The target, an ACB domain-containing protein from Porcisia hertigi: MSAADFNAALAYVRSLPKERSAKIDNNTKLKFYSLYKQATEGDVKGPRPWAVKVEARAKWDAWNSCKGMSSDDAKAAYVKTLVAVLKARGIQLKFGAKVPSKL

The starting antibody Fv: VH: EVQLVESGGGLVQPGGSLRLSCAASGYDITSDDIHWVRQAPGKGLEWVGYNDPAFDSTNYNEKFKGRFTISSDKSKNTAYLQMNSLRAEDTAVYYCSRGSYFGPIEYWGQGTLVTVSS VL: DIQMTQSPSSLSASVGDRVTITCRASQAIYKVLAWYQQKPGKAPKLLIYSASYLETGVPSRFSGSGSGTDFTLTISSLQPEDFATYYCQESLEFRLTFGQGTKVEIK

The site was mostly helical and rich in basic residues (R14, K18, K29, K37, K59), with hydrophobic patches around V13, F32 and Y33 and around W60 and W63. Antibody residues carry HC or LC for heavy or light chain, unprefixed residues belong to the target, and numbering is sequential along each chain. Every structure and binding outcome here came from computation, with nothing measured experimentally.

## Trial 1: LC Y49R

LC Y49R made predicted binding much weaker than that of the starting design, the first incumbent. This framework tyrosine had rested against P17 and K18. Arginine put a positive charge beside K18, so repulsion probably compounded the lost packing.

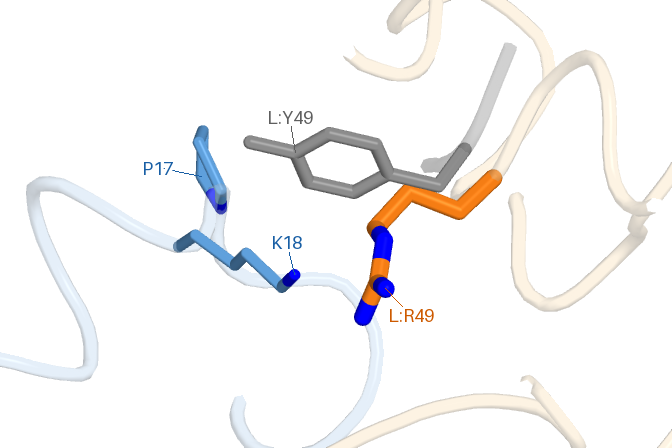
LC Y49R near P17 and K18, with the old side chain gray, the new one orange and target residues blue. These views use one predicted model apiece and draw its polar contacts as dashes; the text counts only contacts that most of the models share.

## Trial 2: HC D52G

HC D52G came out far behind in the prediction. The CDR-H2 aspartate had formed a salt bridge with K37, which glycine cannot do. That loss was a plausible cause, but the variant could not be placed reliably on the target.

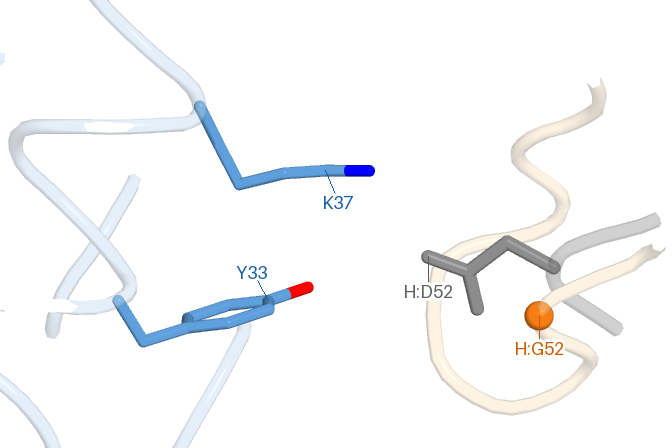
HC D52G laid onto the incumbent's pose, near Y33 and K37.

## Trial 3: LC S50G

LC S50G left predicted binding about the same, and the incumbent stayed. The CDR-L2 serine had hydrogen-bonded to the S15 backbone, whereas glycine only grazed S15, suggesting that the bond contributed little.

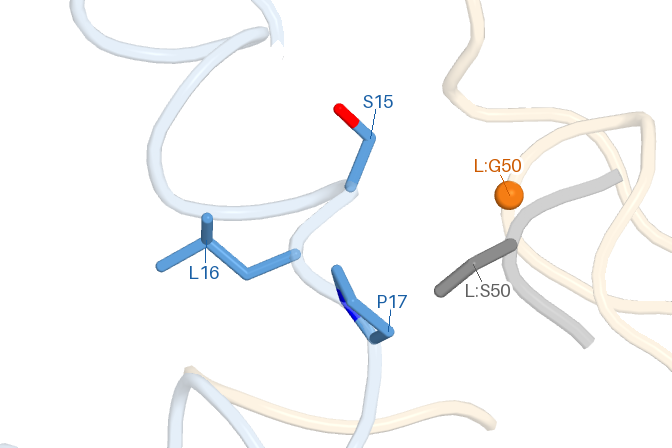
LC S50G beside S15, L16 and P17.

## Trial 4: HC F55Y + LC E93I

HC F55Y + LC E93I was expected to be a much weaker binder. The CDR-H2 tyrosine kept phenylalanine's packing against K59, W60 and W63 and added hydrogen bonds to Y33 and the target backbone. In CDR-L3, isoleucine gained a backbone hydrogen bond to Y36. Elsewhere, LC V32 lost its packing with R14 and LC Y49 with P17. Neither mutation could be blamed individually.

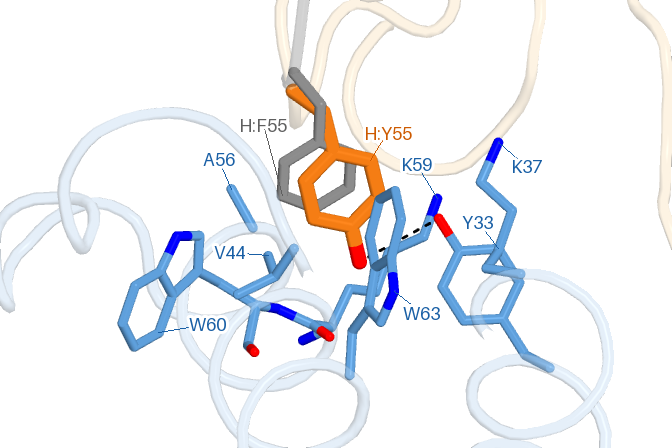
HC F55Y among Y33, K59, W60 and W63.

## Trial 5: HC Y50L + LC S50T

Predicted binding was much weaker with HC Y50L + LC S50T. Leucine gave up a marginal CDR-H2 contact with E41, and threonine lay against S15 without serine's hydrogen bond. The HC D28 salt bridge to K53 also disappeared, although other contacts formed. The source of the penalty remained unclear.

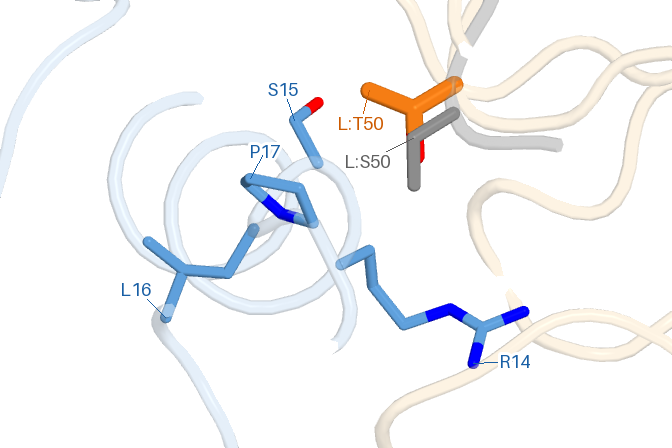
LC S50T beside R14, S15, L16 and P17.

## Trial 6: LC E93N

LC E93N was predicted to strengthen binding and became the incumbent. Glutamate had only brushed N7 and Y36, and asparagine made similarly faint contact with L10 and Y36. The mutation removed a negative charge at the interface edge, but the contacts did not explain the gain.

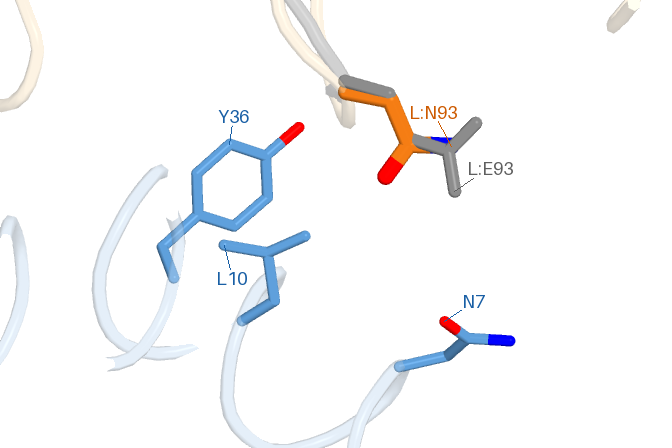
LC E93N near N7, L10 and Y36.

## Trial 7: HC F102E

HC F102E came out behind the new incumbent in the prediction. The CDR-H3 phenylalanine had nestled among V13, S21, K29 and F32. Glutamate kept only K29, forming a salt bridge that apparently could not repay the lost hydrophobic packing.

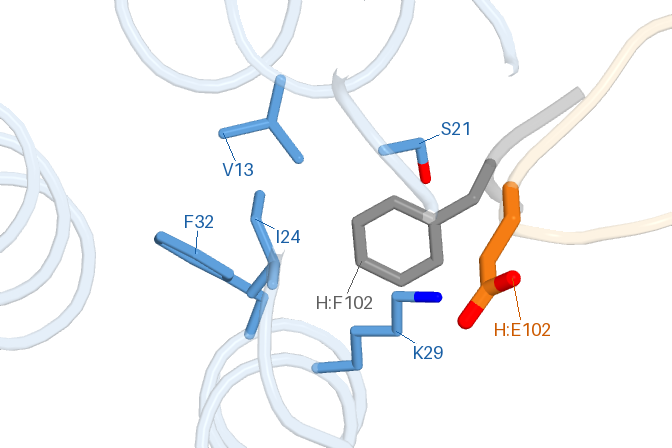
HC F102E among V13, S21, K29 and F32.

## Trial 8: LC Y30A

LC Y30A made no appreciable difference to predicted binding and was not kept. Alanine still met A11, as the tyrosine had, so this CDR-L1 position seemed not to need a ring.

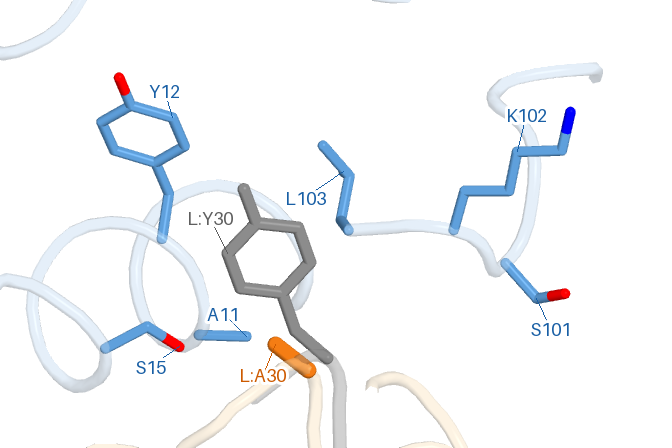
LC Y30A near A11, Y12 and S15.

## Trial 9: HC S57P + HC G103S

HC S57P + HC G103S was predicted to weaken binding. Proline lost a faint CDR-H2 contact with K37, and the new CDR-H3 serine lost glycine's faint contact with R14. Nearby, HC S100 lost its backbone hydrogen bond to R14. Both mutations restrict backbone freedom, so either might have disturbed its loop.

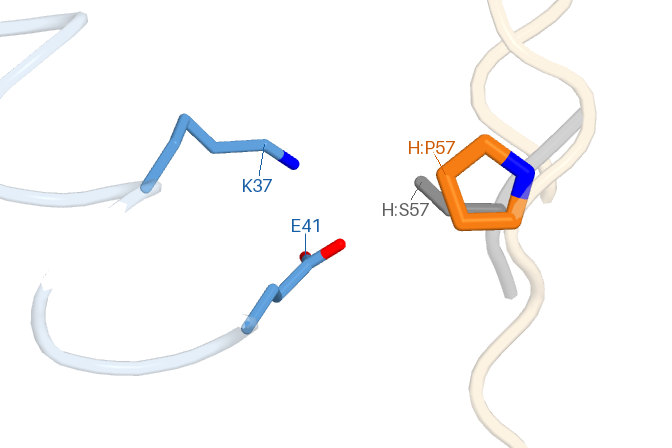
HC S57P near K37 and E41.

## Trial 10: HC F55T + LC I29T

HC F55T + LC I29T fell far behind in the prediction. The CDR-H2 threonine retained W60 and W63 but lost phenylalanine's packing with Y33, V44 and K59. LC position 29 had no consistent target contact before or after. Lost packing, added polarity or altered support for CDR-L1 could each have contributed.

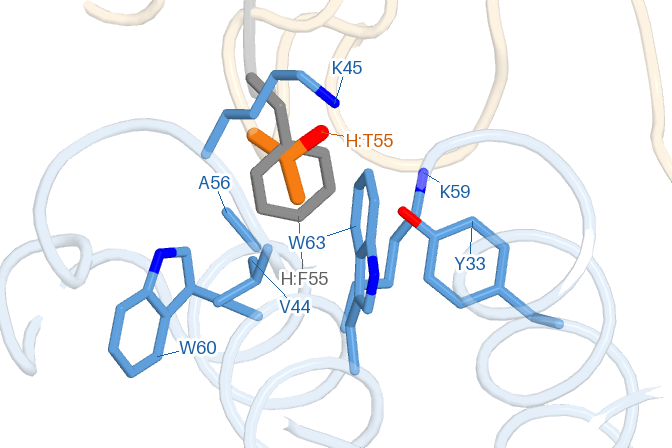
HC F55T among Y33, V44, K59, W60 and W63.

## Trial 11: HC F55Y

On its own, HC F55Y gave weaker predicted binding. Tyrosine preserved all of phenylalanine's packing partners and added a hydrogen bond to the K59 backbone, while LC V32 again lost its packing with R14. Burying a hydroxyl in this largely hydrophobic patch may have cost more than the bond returned.

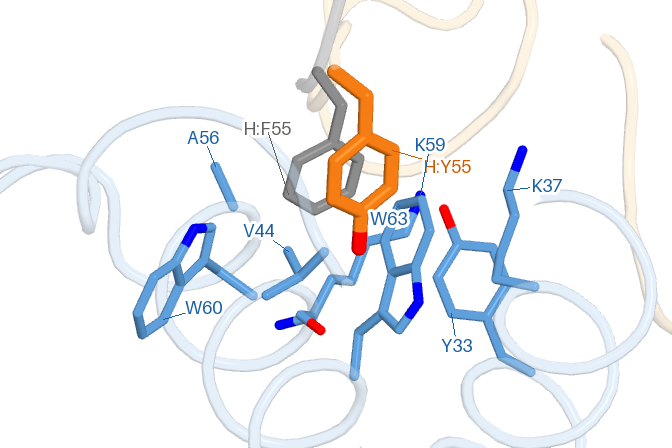
HC F55Y beside Y33, V44, K59, W60 and W63.

## Trial 12: LC F94E

The LC F94E variant was expected to be a weaker binder. The CDR-L3 ring had lain against R14 and Y36. Glutamate kept Y36 and formed a salt bridge with K37, but lost R14 and approached the negatively charged E41. Those costs probably outweighed the new charge pair.

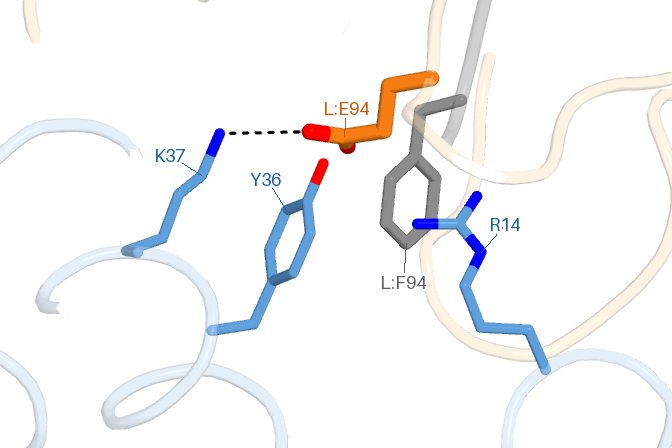
LC F94E near R14, Y36 and K37.

## Trial 13: HC F102W

HC F102W came out level in the prediction, leaving the incumbent in place. Tryptophan kept V13, K29 and F32 and exchanged S21 for I24. The patch seemed to accept a larger aromatic without rewarding it.

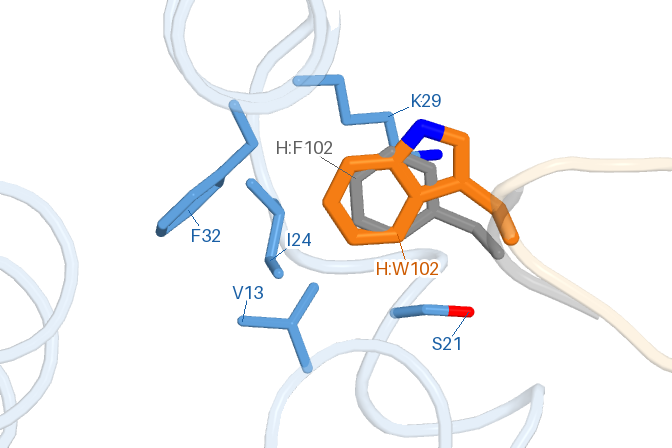
HC F102W among V13, S21, I24, K29 and F32.

## Trial 14: HC I105P

With HC I105P, predicted binding was stronger, and the mutation joined LC E93N in the incumbent. Neither residue consistently touched the target, so proline may have acted by shaping CDR-H3. Contacts shifted elsewhere: HC F102 traded F32 for I24, HC T30 gained a backbone hydrogen bond to K59, and HC D28 lost its salt bridge with K53.

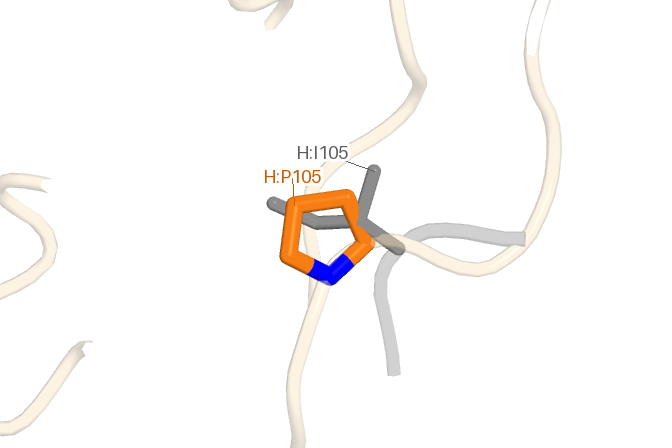
HC I105P, with no target residue close enough to be drawn.

## Trial 15: HC Y101F

Predicted binding was essentially unchanged by HC Y101F, which was not carried forward. Phenylalanine preserved the Y33 packing and the backbone hydrogen bond to R14, and also reached V13 and F32. The hydroxyl appeared dispensable at this CDR-H3 position.

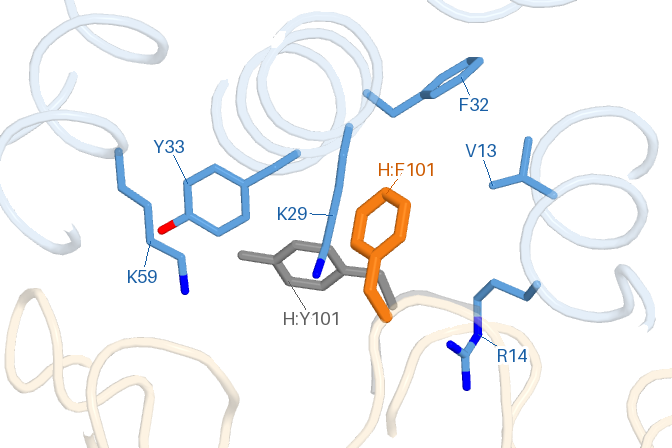
HC Y101F among V13, R14, F32 and Y33.

## Trial 16: HC F55V + LC Y53R

HC F55V + LC Y53R came out ahead in the prediction, and both entered the incumbent. Valine kept W60 and W63 but gave up Y33, V44 and K59, while HC D52 picked up packing with Y33 and HC A54 with K59. In CDR-L2, arginine preserved tyrosine's contact with P17 and added a salt bridge to E19. A nonpolar group by the tryptophans and a complementary charge both made chemical sense, but neither mutation was tested alone.

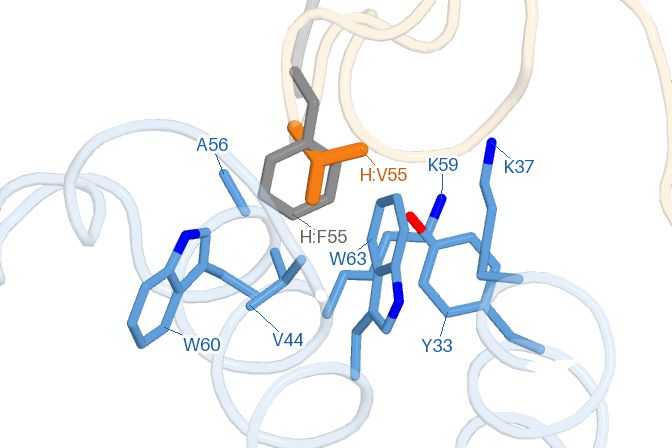
HC F55V among Y33, V44, K59, W60 and W63.

## Trial 17: HC S31T + LC L92I

HC S31T + LC L92I was expected to bind about as well as the incumbent, which stayed. The CDR-H1 threonine retained serine's hydrogen bonds to E55 and K59, and the CDR-L3 isoleucine sat against A11 as leucine had.

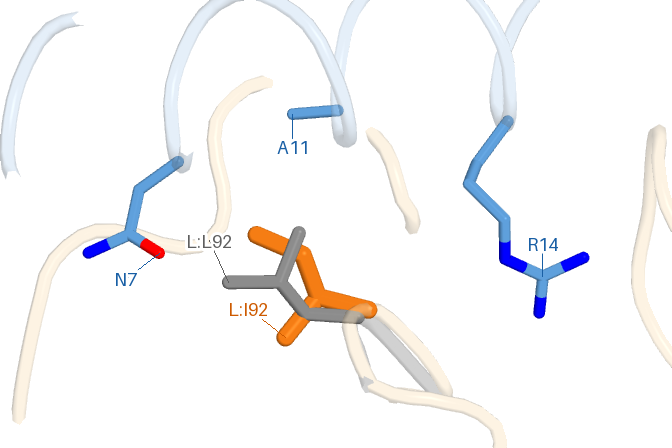
LC L92I near N7, A11 and R14.

## Trial 18: HC F102Y

HC F102Y roughly tied in the prediction and was not adopted. Tyrosine kept V13, S21, I24 and K29 while losing L16, consistent with a patch that accepted different aromatic rings.

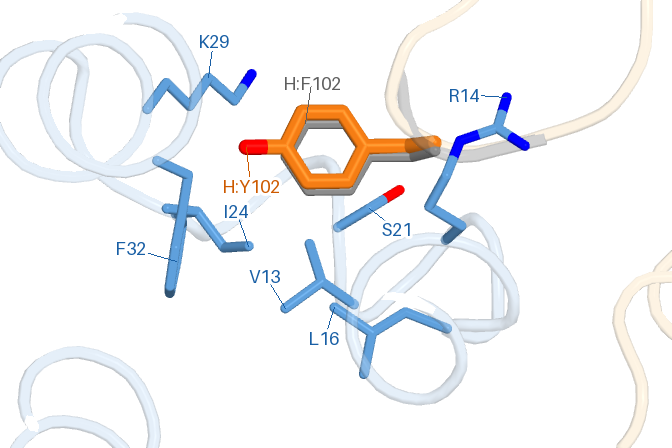
HC F102Y among V13, L16, S21, I24 and K29.

## The overall best design

The best design carried HC F55V + HC I105P + LC Y53R + LC E93N, and its predicted binding was much stronger than the starting design's, with a confidently modelled interface.

Its sequence: VH: EVQLVESGGGLVQPGGSLRLSCAASGYDITSDDIHWVRQAPGKGLEWVGYNDPAVDSTNYNEKFKGRFTISSDKSKNTAYLQMNSLRAEDTAVYYCSRGSYFGPPEYWGQGTLVTVSS VL: DIQMTQSPSSLSASVGDRVTITCRASQAIYKVLAWYQQKPGKAPKLLIYSASRLETGVPSRFSGSGSGTDFTLTISSLQPEDFATYYCQESLNFRLTFGQGTKVEIK

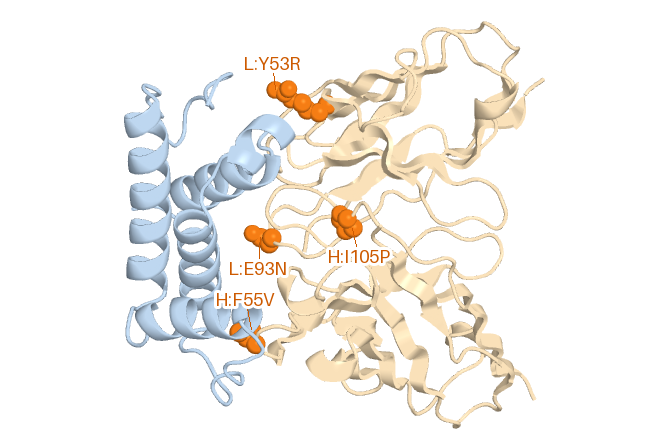
The final complex, with the target pale blue, the antibody pale orange and the mutated side chains as orange spheres.

## What this target wanted

The predictions favored designs that matched the site's charges locally: HC D52 against K37, HC E106 and LC E55 against K18, and LC R53 against E19. Of these, only HC D52 was mutated alone. R14 was held by backbone hydrogen bonds from CDR-H3 and LC S91.

They also favored aromatics at HC 101 and HC 102 around V13, at LC 49 beside K18, and at LC 94 against R14 and Y36. HC 55 fared best with a nonpolar side chain against W60 and W63, either phenylalanine or, alongside LC R53, valine. Asparagine at LC 93 and proline at HC 105 helped despite little direct contact when introduced, while LC 30 and LC 50 tolerated smaller residues.

The changes to avoid, by these predictions, were removing the acid facing K37, placing a positive charge beside K18, adding a hydroxyl at HC 55, and trading a well-packed ring for glutamate, even when that created a salt bridge.